Q: Which surface of the target does the binder cover?

A: A mostly helical face, with an adjoining loop, on the BAG domain of mouse BAG family molecular chaperone regulator 4. Hydrophobic side chains lie there among lysines and acidic residues.

Q: The target's sequence is: SIKKIIHVLEKVQFLEQEVEEFVGKKTDKAYWLLEEMLTKELLELDSVETGGQDSVRQARKEAVCKIQAILEKLEKKG

The starting antibody Fv, with its heavy and light chains, is: VH: QVQLQESGPGLVKPSETLSLTCTVSGFSLSHFLVHWVRQAPGKGLEWLGVILSFGRTFYNTPFTSRLTISVDTSKNQFSLKLSSVTAADTAVYYCARALINGMDHWGQGTLVTVSS VL: EIVLTQSPDFQSVTPKEKVTITCRASQSVSGYLHWYQQKPDQSPKLLIKHAEKLMSGIPSRFSGSGSGTDFTLTINSLEAEDAATYYCQQDHGLTDTFGQGTKLEIK

Here is the predicted structure of the unmutated complex.
């Protein structure tokens, strides 16, 4: 479960860099691709089973918040 | 190390199907797009298509009826099939990756000759 | 289809000179224009992404500029190893396209 969250965060690290560099409009293909990829990582996190462990639940919550913040940044840039 | 390597037959007969495989390592298939690009001898680069990290494909318009790009995530492989080939399809075929924009790593290319 | 037209097709150049290659798009590609270098019998190599972003490991003598339809690749003080064919490429449209290429030779 933690390993799955770590893999998601590794993917998100690449996408965060692309969002930081993004210059364009919401109608651009690049915007749609970034948004779709980040959204799919949120869905992946939603599937993580915590097994009642607080550490896994907290790690998942932090990852979700991070991706949501990146999506908000992308939306403001578009 | 990010690596992409094309493989397949070097010779294909006219009217048959050209089949190529791109084997990848050093990056997650779920993070990156994979493009196929070709270059006829002495000519420029021609984009064929792309498969997105989640499996959706986009093909260059002249190839939409003949081209199939697919992925096998269990083997870390992407495939290209081009049907009904002619001599005009003789080229070096490349696979290349991109995160979103720009193809930052390319395979070495494989020459495919279409000849009787 | 977005057509990219490069200029010139061919240029013979002296080392240490400044070289300028242009790429003109048939319709706006915003900033989604990338430059590649291809040496004989080698795969293309990404030099510049998003019109102006120099890729890691590429010498600082390479630079890019432009947006919309008109783009420029500049080599400030050409070196012998820069002899190659250069391509622009856009990925703004649903399909990608490449320019026809610009071949630089050293004289």
């Amino acid at each position: 479960s933690i390993k799955k969250i770590i893999h998601v965060l590794e993917k998100v690290q690449f996408l965060e860099q692309e969002v930081e560099e993004f210059v364009g409009k919401k109608t651009d293909k690049a915007y749609w691709l970034l948004e779709e990829m980040l959204t799919k990582e949120l869905l992946e996190l939603d599937s993580v089973e915590t097994g009642g462990q607080d550490s896994v639940r907290q790690a998942r919550k932090e990852a979700v918040c991070k991706i949501q913040a990146i999506l908000e940044k992308l939306e403001k840039k578009g | 190390q990010v690596q992409l390597q094309e493989s397949g037959p070097g010779l294909v007969k006219p009217s048959e199907t050209l089949s190529l495989t791109c084997t990848v390592s050093g990056f997650s298939l779920s993070h990156f797009l994979v493009h196929w690009v070709r270059q006829a001898p002495g000519k420029g680069l021609e984009w064929l298509g792309v498969i997105l990290s989640f499996g959706r494909t986009f093909y260059n318009t002249p190839f939409t009826s003949r081209l199939t790009i697919s992925v096998d995530t269990s083997k870390n492989q992407f495939s290209l099939k081009l049907s009904s080939v002619t001599a005009a399809d003789t080229a070096v075929y490349y696979c290349a990756r991109a995160l979103i924009n720009g193809m930052d790593h390319w395979g070495q290319g494989t020459l495919v000759t279409v000849s009787s | 289809e977005i057509v990219l037209t490069q200029s010139p097709d061919f240029q013979s150049v002296t080392p240490k000179e400044k070289v300028t290659i242009t790429c003109r798009a048939s319709q706006s590609v915003s900033g989604y224009l990338h430059w590649y270098q291809q040496k004989p019998d080698q795969s293309p190599k990404l030099l510049i992404k998003h019109a102006e972003k120099l890729m890691s490991g590429i010498p600082s003598r390479f630079s890019g500029s432009g947006s919309g339809t008109d783009f420029t690749l500049t080599i400030n003080s050409l070196e012998a190893e820069d002899a190659a064919t250069y391509y622009c490429q856009q990925d703004h449209g649903l399909t990608d396209t490449f320019g026809q290429g610009t071949k630089l030779e050293i004289k």

How should I read the results?

A: All structures and changes in binding are computed, not measured. Numbering runs sequentially along each chain, without an antibody scheme. Each trial makes a swap in the incumbent, the best design so far.

Q: Heavy Ser53, in CDR-H2, grazes target Met37. Which way does affinity move with S53A?

A: Nowhere, by prediction, so the incumbent stays. Alanine brushes target Met37 and Lys40, and the lost hydroxyl seems to contribute little.

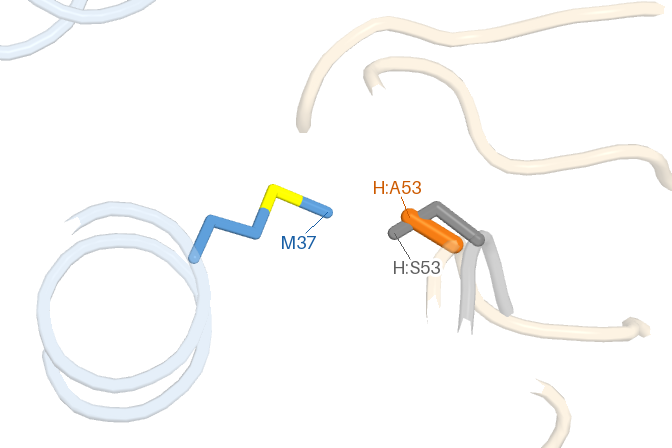
Heavy S53A is shown beside target Met37, with the old side chain gray, the new one orange and the target blue. Here and below, any dashes link polar atoms that lie close in one sampled model; the text goes by what most predictions agree on, which may be fewer bonds.

Q: Light Gly93, in CDR-L3, hydrogen-bonds through its backbone to target Lys29. If we introduce G93Q, should we expect improvement?

A: Yes, a slight one is expected, and this becomes the incumbent. The backbone bond persists, and heavy Phe58 now rests against target Trp32. Replacing flexible glycine may steady the loop.

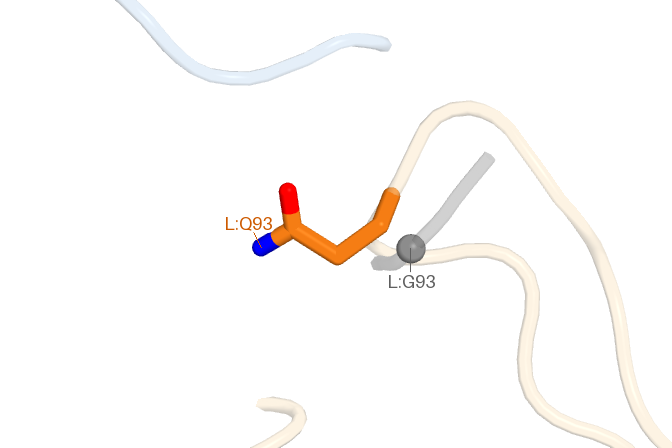
Light G93Q is shown in close-up.

Q: Does light Q93D, replacing that backbone-bonded glutamine, strengthen or weaken the complex?

A: It is predicted to do neither, so glutamine stays. Aspartate keeps the bond to target Lys29, which presumably needs no particular side chain.

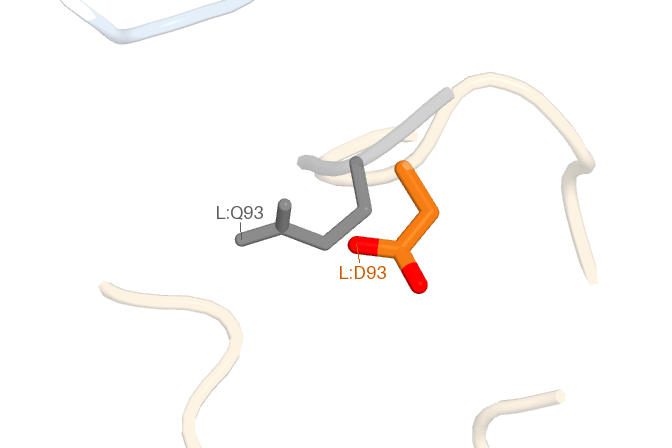
Light Q93D is shown in close-up.

Q: Heavy Ile100, in CDR-H3, nestles against target Ala30, Leu33, Leu34 and Met37. Where does affinity go with I100L?

A: Downward in the prediction, and isoleucine remains. Leucine keeps target Leu33 and Leu34 and reaches Glu18, but loses Ala30 and Met37. The two side chains are equal in size, so shape probably matters in this hydrophobic patch.

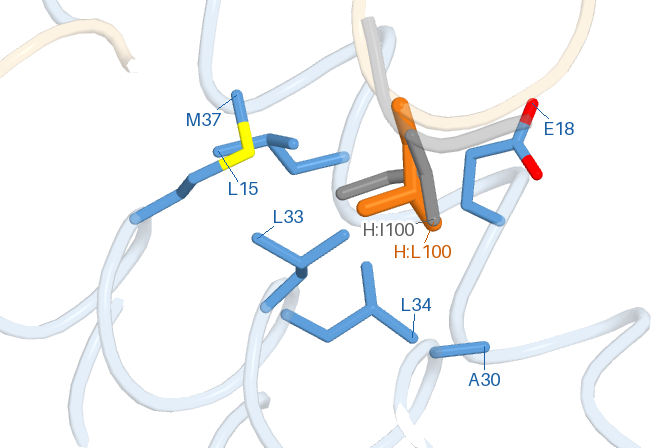
Heavy I100L is shown among target Leu15, Glu18, Ala30, Leu33, Leu34 and Met37.

Q: Heavy Phe54, in CDR-H2, lies against target Trp32, Glu36 and Lys40. Should we expect F54R to improve the binder?

A: No, expect a decline, so the swap is dropped. Arginine forms a salt bridge with target Glu36 but gives up the ring's packing, and light Tyr32 loses its bond to target Asp28. The charge pair apparently cannot cover those losses here.

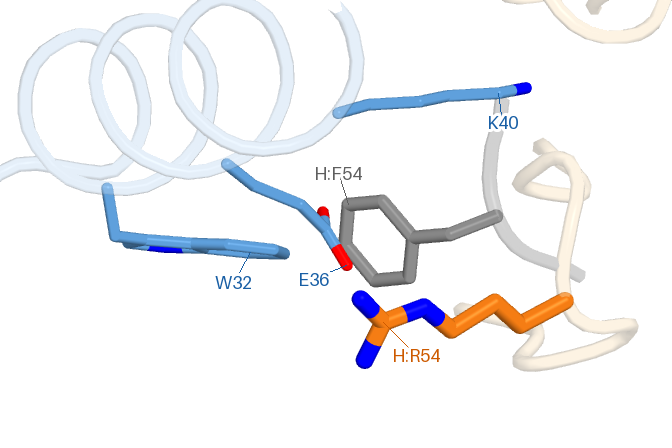
Heavy F54R is shown with target Trp32, Glu36 and Lys40.

Q: Heavy Leu33, in CDR-H1, meets the target's own Leu33. Does heavy L33V strengthen or weaken the complex?

A: It weakens the modelled complex, and leucine stays. Valine only skims target Leu33 and Met37, probably being too short to fill the space.

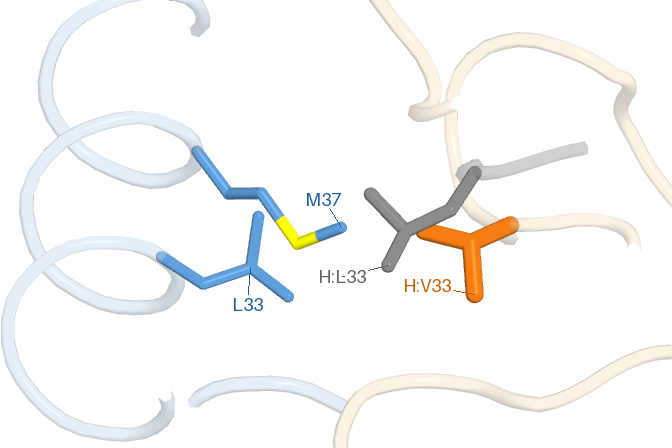
Heavy L33V is shown with target Leu33 and Met37.

Q: Light Tyr32, in CDR-L1, hydrogen-bonds to target Asp28 and leans on Ala30. Which way does affinity move with Y32L?

A: Sharply downward, by prediction, so tyrosine stays. The complex cannot be modelled reliably, leaving the new contacts unknown. Leucine lacks both the ring and the hydroxyl, and either loss could be responsible.

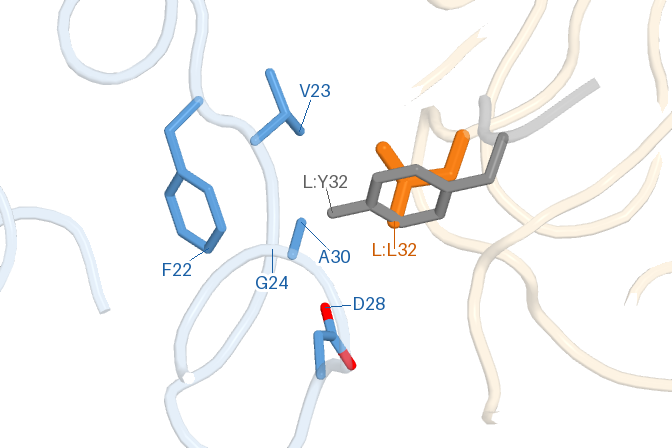
Light Y32L is shown with target Phe22, Val23, Gly24, Asp28 and Ala30.

Q: Back at heavy Ile100, against target Ala30, Leu33, Leu34 and Met37, should we expect I100V to help?

A: No, expect no meaningful change, and the incumbent holds. Valine contacts target Glu18, Ala30 and Leu34. Like isoleucine, it branches next to the backbone and reaches target Ala30, which may explain why it fares better than leucine.

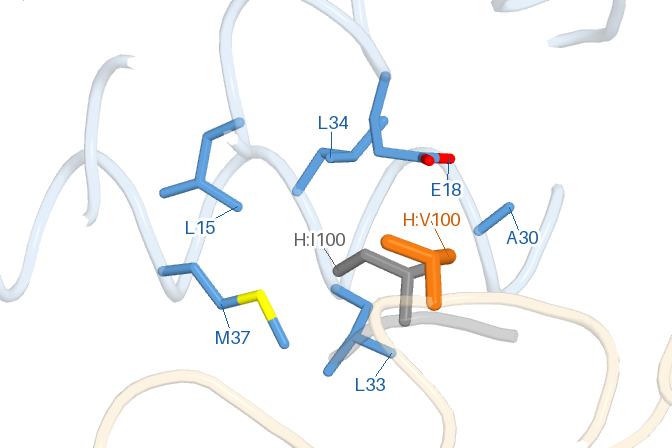
Heavy I100V is shown among target Leu15, Glu18, Ala30, Leu33, Leu34 and Met37.

Q: Heavy Leu99, in CDR-H3, sits on target Phe14 and Leu15. Does L99M strengthen or weaken binding?

A: Neither, as computed, so leucine remains. Methionine keeps target Phe14 and trades Leu15 for Glu18. One hydrophobic side chain seems able to stand in for the other.

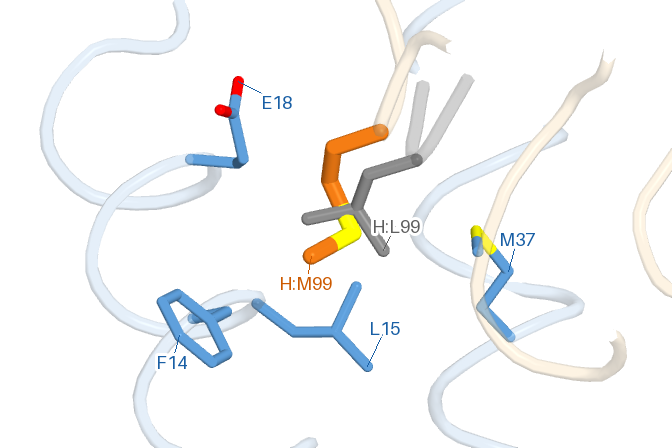
Heavy L99M is shown with target Phe14, Leu15, Glu18 and Met37.

Q: Heavy Ser28, in CDR-H1, just reaches target Lys11. Where does affinity go with S28E?

A: Predicted affinity stays put, as does the incumbent. Despite the nearby lysine, glutamate finds no lasting partner, perhaps because it points into solvent.

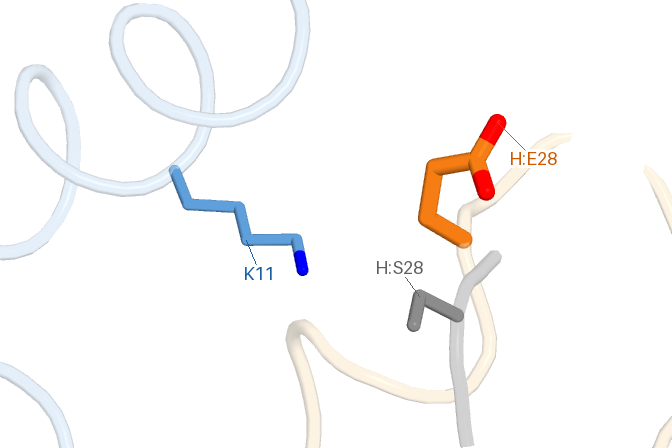
Heavy S28E is shown near target Lys11.

Q: Heavy Leu52, in CDR-H2, presses on target Trp32 and Leu33. If we introduce L52W, should the binder improve?

A: No, expect about the same, and leucine stays. Tryptophan keeps those contacts and adds target Lys29, while heavy Phe58 loses touch with target Trp32. Gain and loss may cancel.

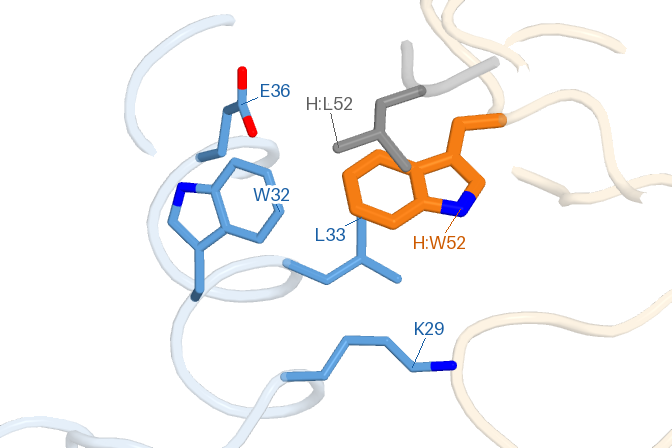
Heavy L52W is shown with target Lys29, Trp32, Leu33 and Glu36.

Q: Heavy His31, in CDR-H1, contacts target Lys11 and Glu41, hydrogen-bonding to the latter. Does H31D strengthen or weaken the complex?

A: It strengthens the predicted complex and joins the incumbent. Aspartate still lies against target Lys11 and forms salt bridges with it and Lys40. Pairing with these lysines likely outweighs repulsion from nearby target Glu41. Hydrogen bonds also appear from the heavy Ser30 backbone to target Lys40, and from light His92 to target Asp28.

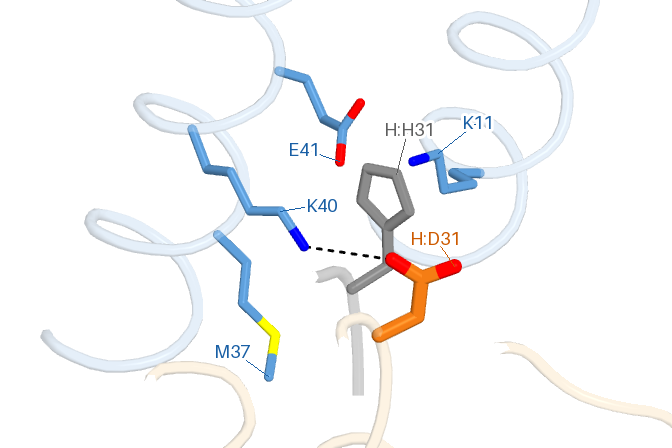
Heavy H31D is shown with target Lys11, Met37, Lys40 and Glu41.

Q: Heavy Asn101, in CDR-H3, grazes target Ala30. Which way does affinity move with N101T?

A: Downward, as modelled, so asparagine stays. Threonine brushes target Glu18 and Ala30, and these contacts do not explain the decline.

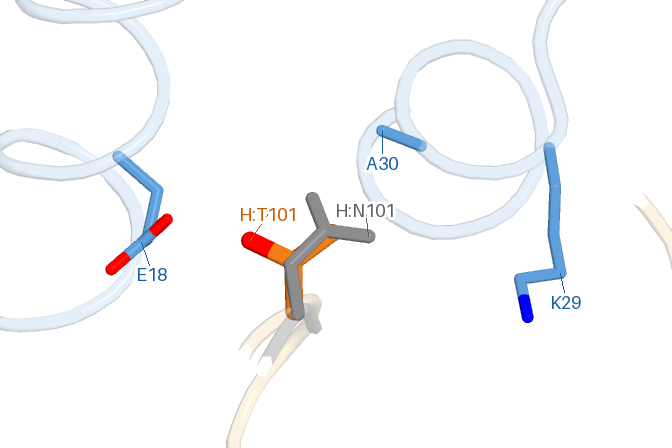
Heavy N101T is shown with target Glu18, Lys29 and Ala30.

Q: Heavy Phe54 now rests on target Glu36, Met37 and Lys40. Should we expect F54R to improve this incumbent?

A: No, expect no real change, and phenylalanine remains. Arginine lies along target Glu36 and Lys40 without a salt bridge. Retaining that packing may be why a previously costly swap is tolerated in the design carrying heavy Asp31.

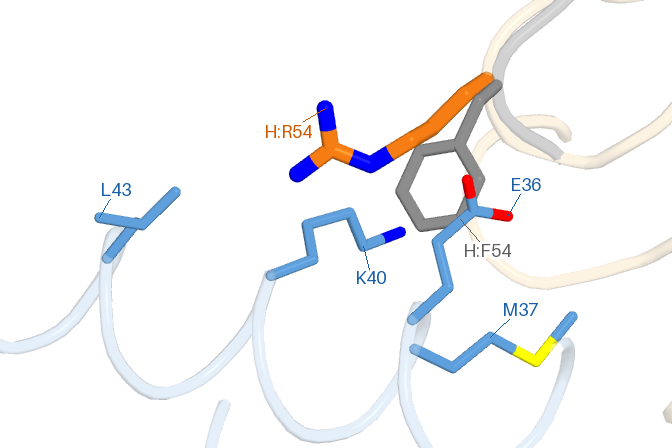
Heavy F54R is shown with target Glu36, Met37, Lys40 and Leu43.

Q: Light Leu94, in CDR-L3, only skims target Lys29 and Trp32. Does L94W strengthen or weaken binding?

A: It is predicted to strengthen it, giving a new incumbent. Tryptophan settles against target Lys29, Trp32 and Leu33, and light Gln93 gains a hydrogen bond to the target Lys29 backbone. The broad ring plausibly covers surface that leucine hardly reaches.

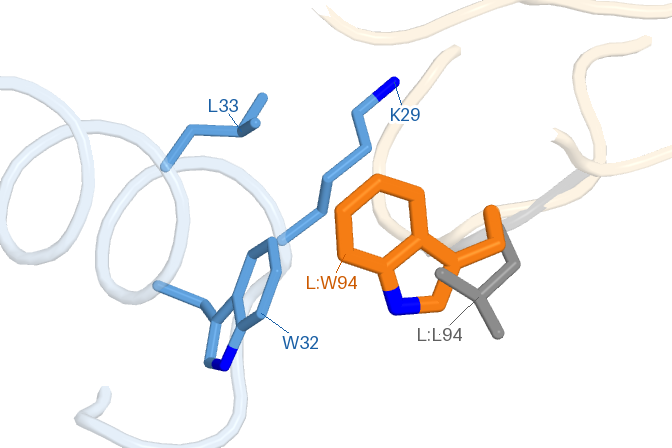
Light L94W is shown with target Lys29, Trp32 and Leu33.

Q: Light Gln93 now bonds to the backbone of target Thr27 and Lys29, besides making its own backbone bond. Where does affinity go with Q93M?

A: Nowhere in the prediction, so glutamine stays. Methionine touches target Asp28 and keeps the bond from its backbone to target Lys29. Glutamine's side-chain bonds therefore look replaceable.

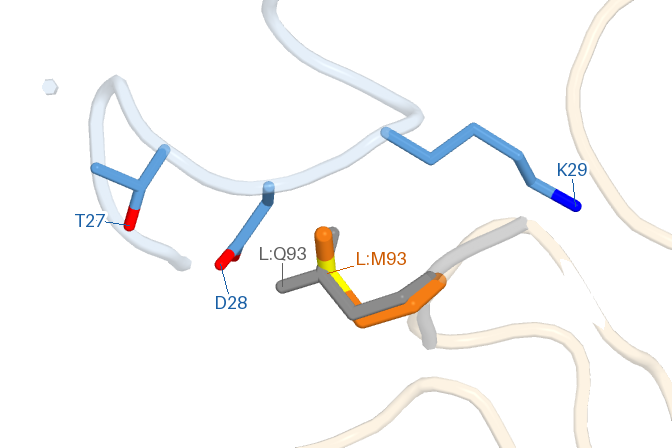
Light Q93M is shown with target Thr27, Asp28 and Lys29.

Q: Heavy Ala98, in CDR-H3, has no consistent contact with the target. Should we expect A98S to help?

A: No, expect little difference, and alanine remains. Serine does not engage the target either, so its hydroxyl probably has nothing to add.

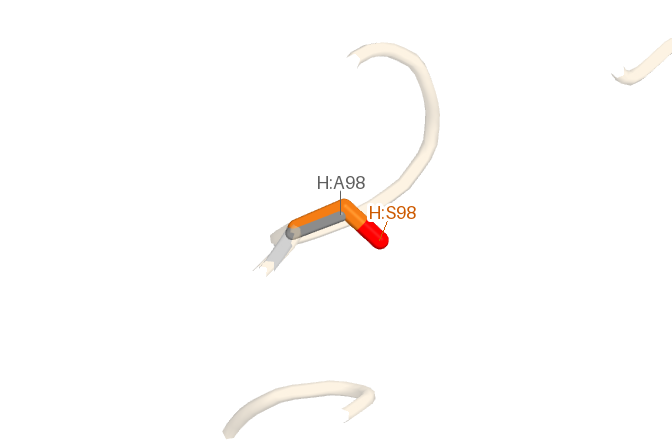
Heavy A98S is shown in close-up.

Q: Light Trp94 covers target Lys29, Trp32 and Leu33. Does W94E strengthen or weaken the complex?

A: Neither, by prediction, and tryptophan stays. Glutamate merely grazes target Lys29, and heavy Leu52 and Ile100 lose their packing against target Leu33. Meanwhile heavy Arg56 gains contact with target Trp32 and a salt bridge to target Glu36. That may compensate, so a large ring is evidently not the only option here.

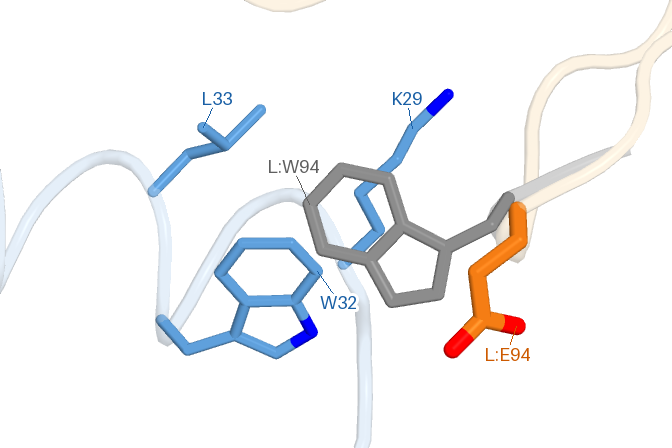
Light W94E is shown with target Lys29, Trp32 and Leu33.

Q: Light Lys53, in CDR-L2, lies against target Glu21 and forms a salt bridge with it. Which way does affinity move with K53I?

A: Computed affinity stays put, and lysine is kept. Isoleucine preserves the packing, while light Lys49 in the framework picks up the salt bridge, likely making up the loss.

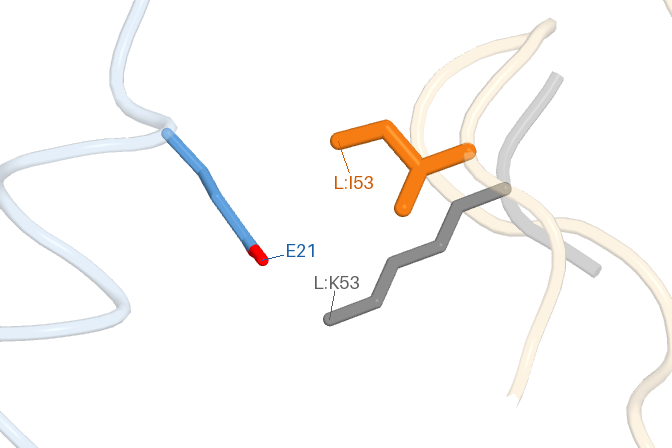
Light K53I is shown beside target Glu21.

Q: Which design comes out best overall?

A: The one carrying heavy H31D and light G93Q+L94W. It is predicted to bind far better than the start, and its interface is modelled with confidence.

Its sequence is: VH: QVQLQESGPGLVKPSETLSLTCTVSGFSLSDFLVHWVRQAPGKGLEWLGVILSFGRTFYNTPFTSRLTISVDTSKNQFSLKLSSVTAADTAVYYCARALINGMDHWGQGTLVTVSS VL: EIVLTQSPDFQSVTPKEKVTITCRASQSVSGYLHWYQQKPDQSPKLLIKHAEKLMSGIPSRFSGSGSGTDFTLTINSLEAEDAATYYCQQDHQWTDTFGQGTKLEIK

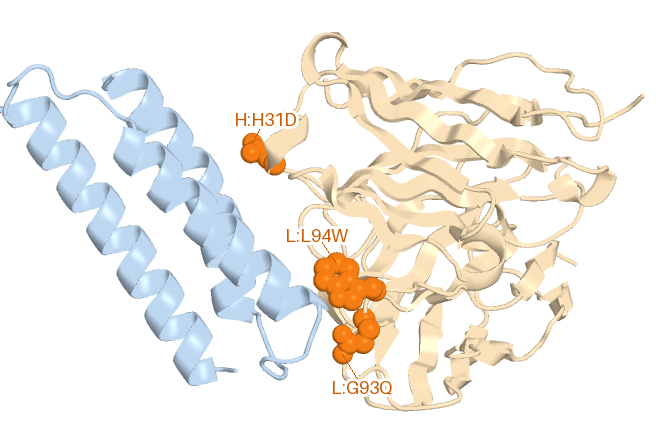
The whole final complex is shown with the target pale blue, the binder pale orange and the side chains that differ from the start as orange spheres.

Q: What does this target want from a binder?

A: The predictions favor closely fitted hydrophobic side chains over target Ala30, Leu33, Leu34 and Met37. That means isoleucine or valine at heavy 100, and leucine at heavy 33. Neighboring positions are more forgiving: heavy 52 accepts leucine or tryptophan, and heavy 99 leucine or methionine. Light 94 does better with tryptophan than leucine, although glutamate roughly matches tryptophan.

Around that patch, they favor polar partners: aspartate at heavy 31 for target Lys11 and Lys40, and tyrosine at light 32 for target Asp28 and the Val23 backbone. The CDR-L3 backbone and light Asp96 hold target Lys29, with glutamine slightly preferred to glycine at light 93, and aspartate or methionine serving about as well. Light Lys49 and Lys53 pair with target Glu18 and Glu21, though the charge at light 53 appears dispensable.

Above all, the predictions argue against leucine at light 32. They also disfavor leucine at heavy 100, valine at heavy 33 and threonine at heavy 101. At heavy 54, phenylalanine is safer than arginine, which at best breaks even. An opposite charge nearby is not enough to make a charged swap pay, as heavy S28E also suggests.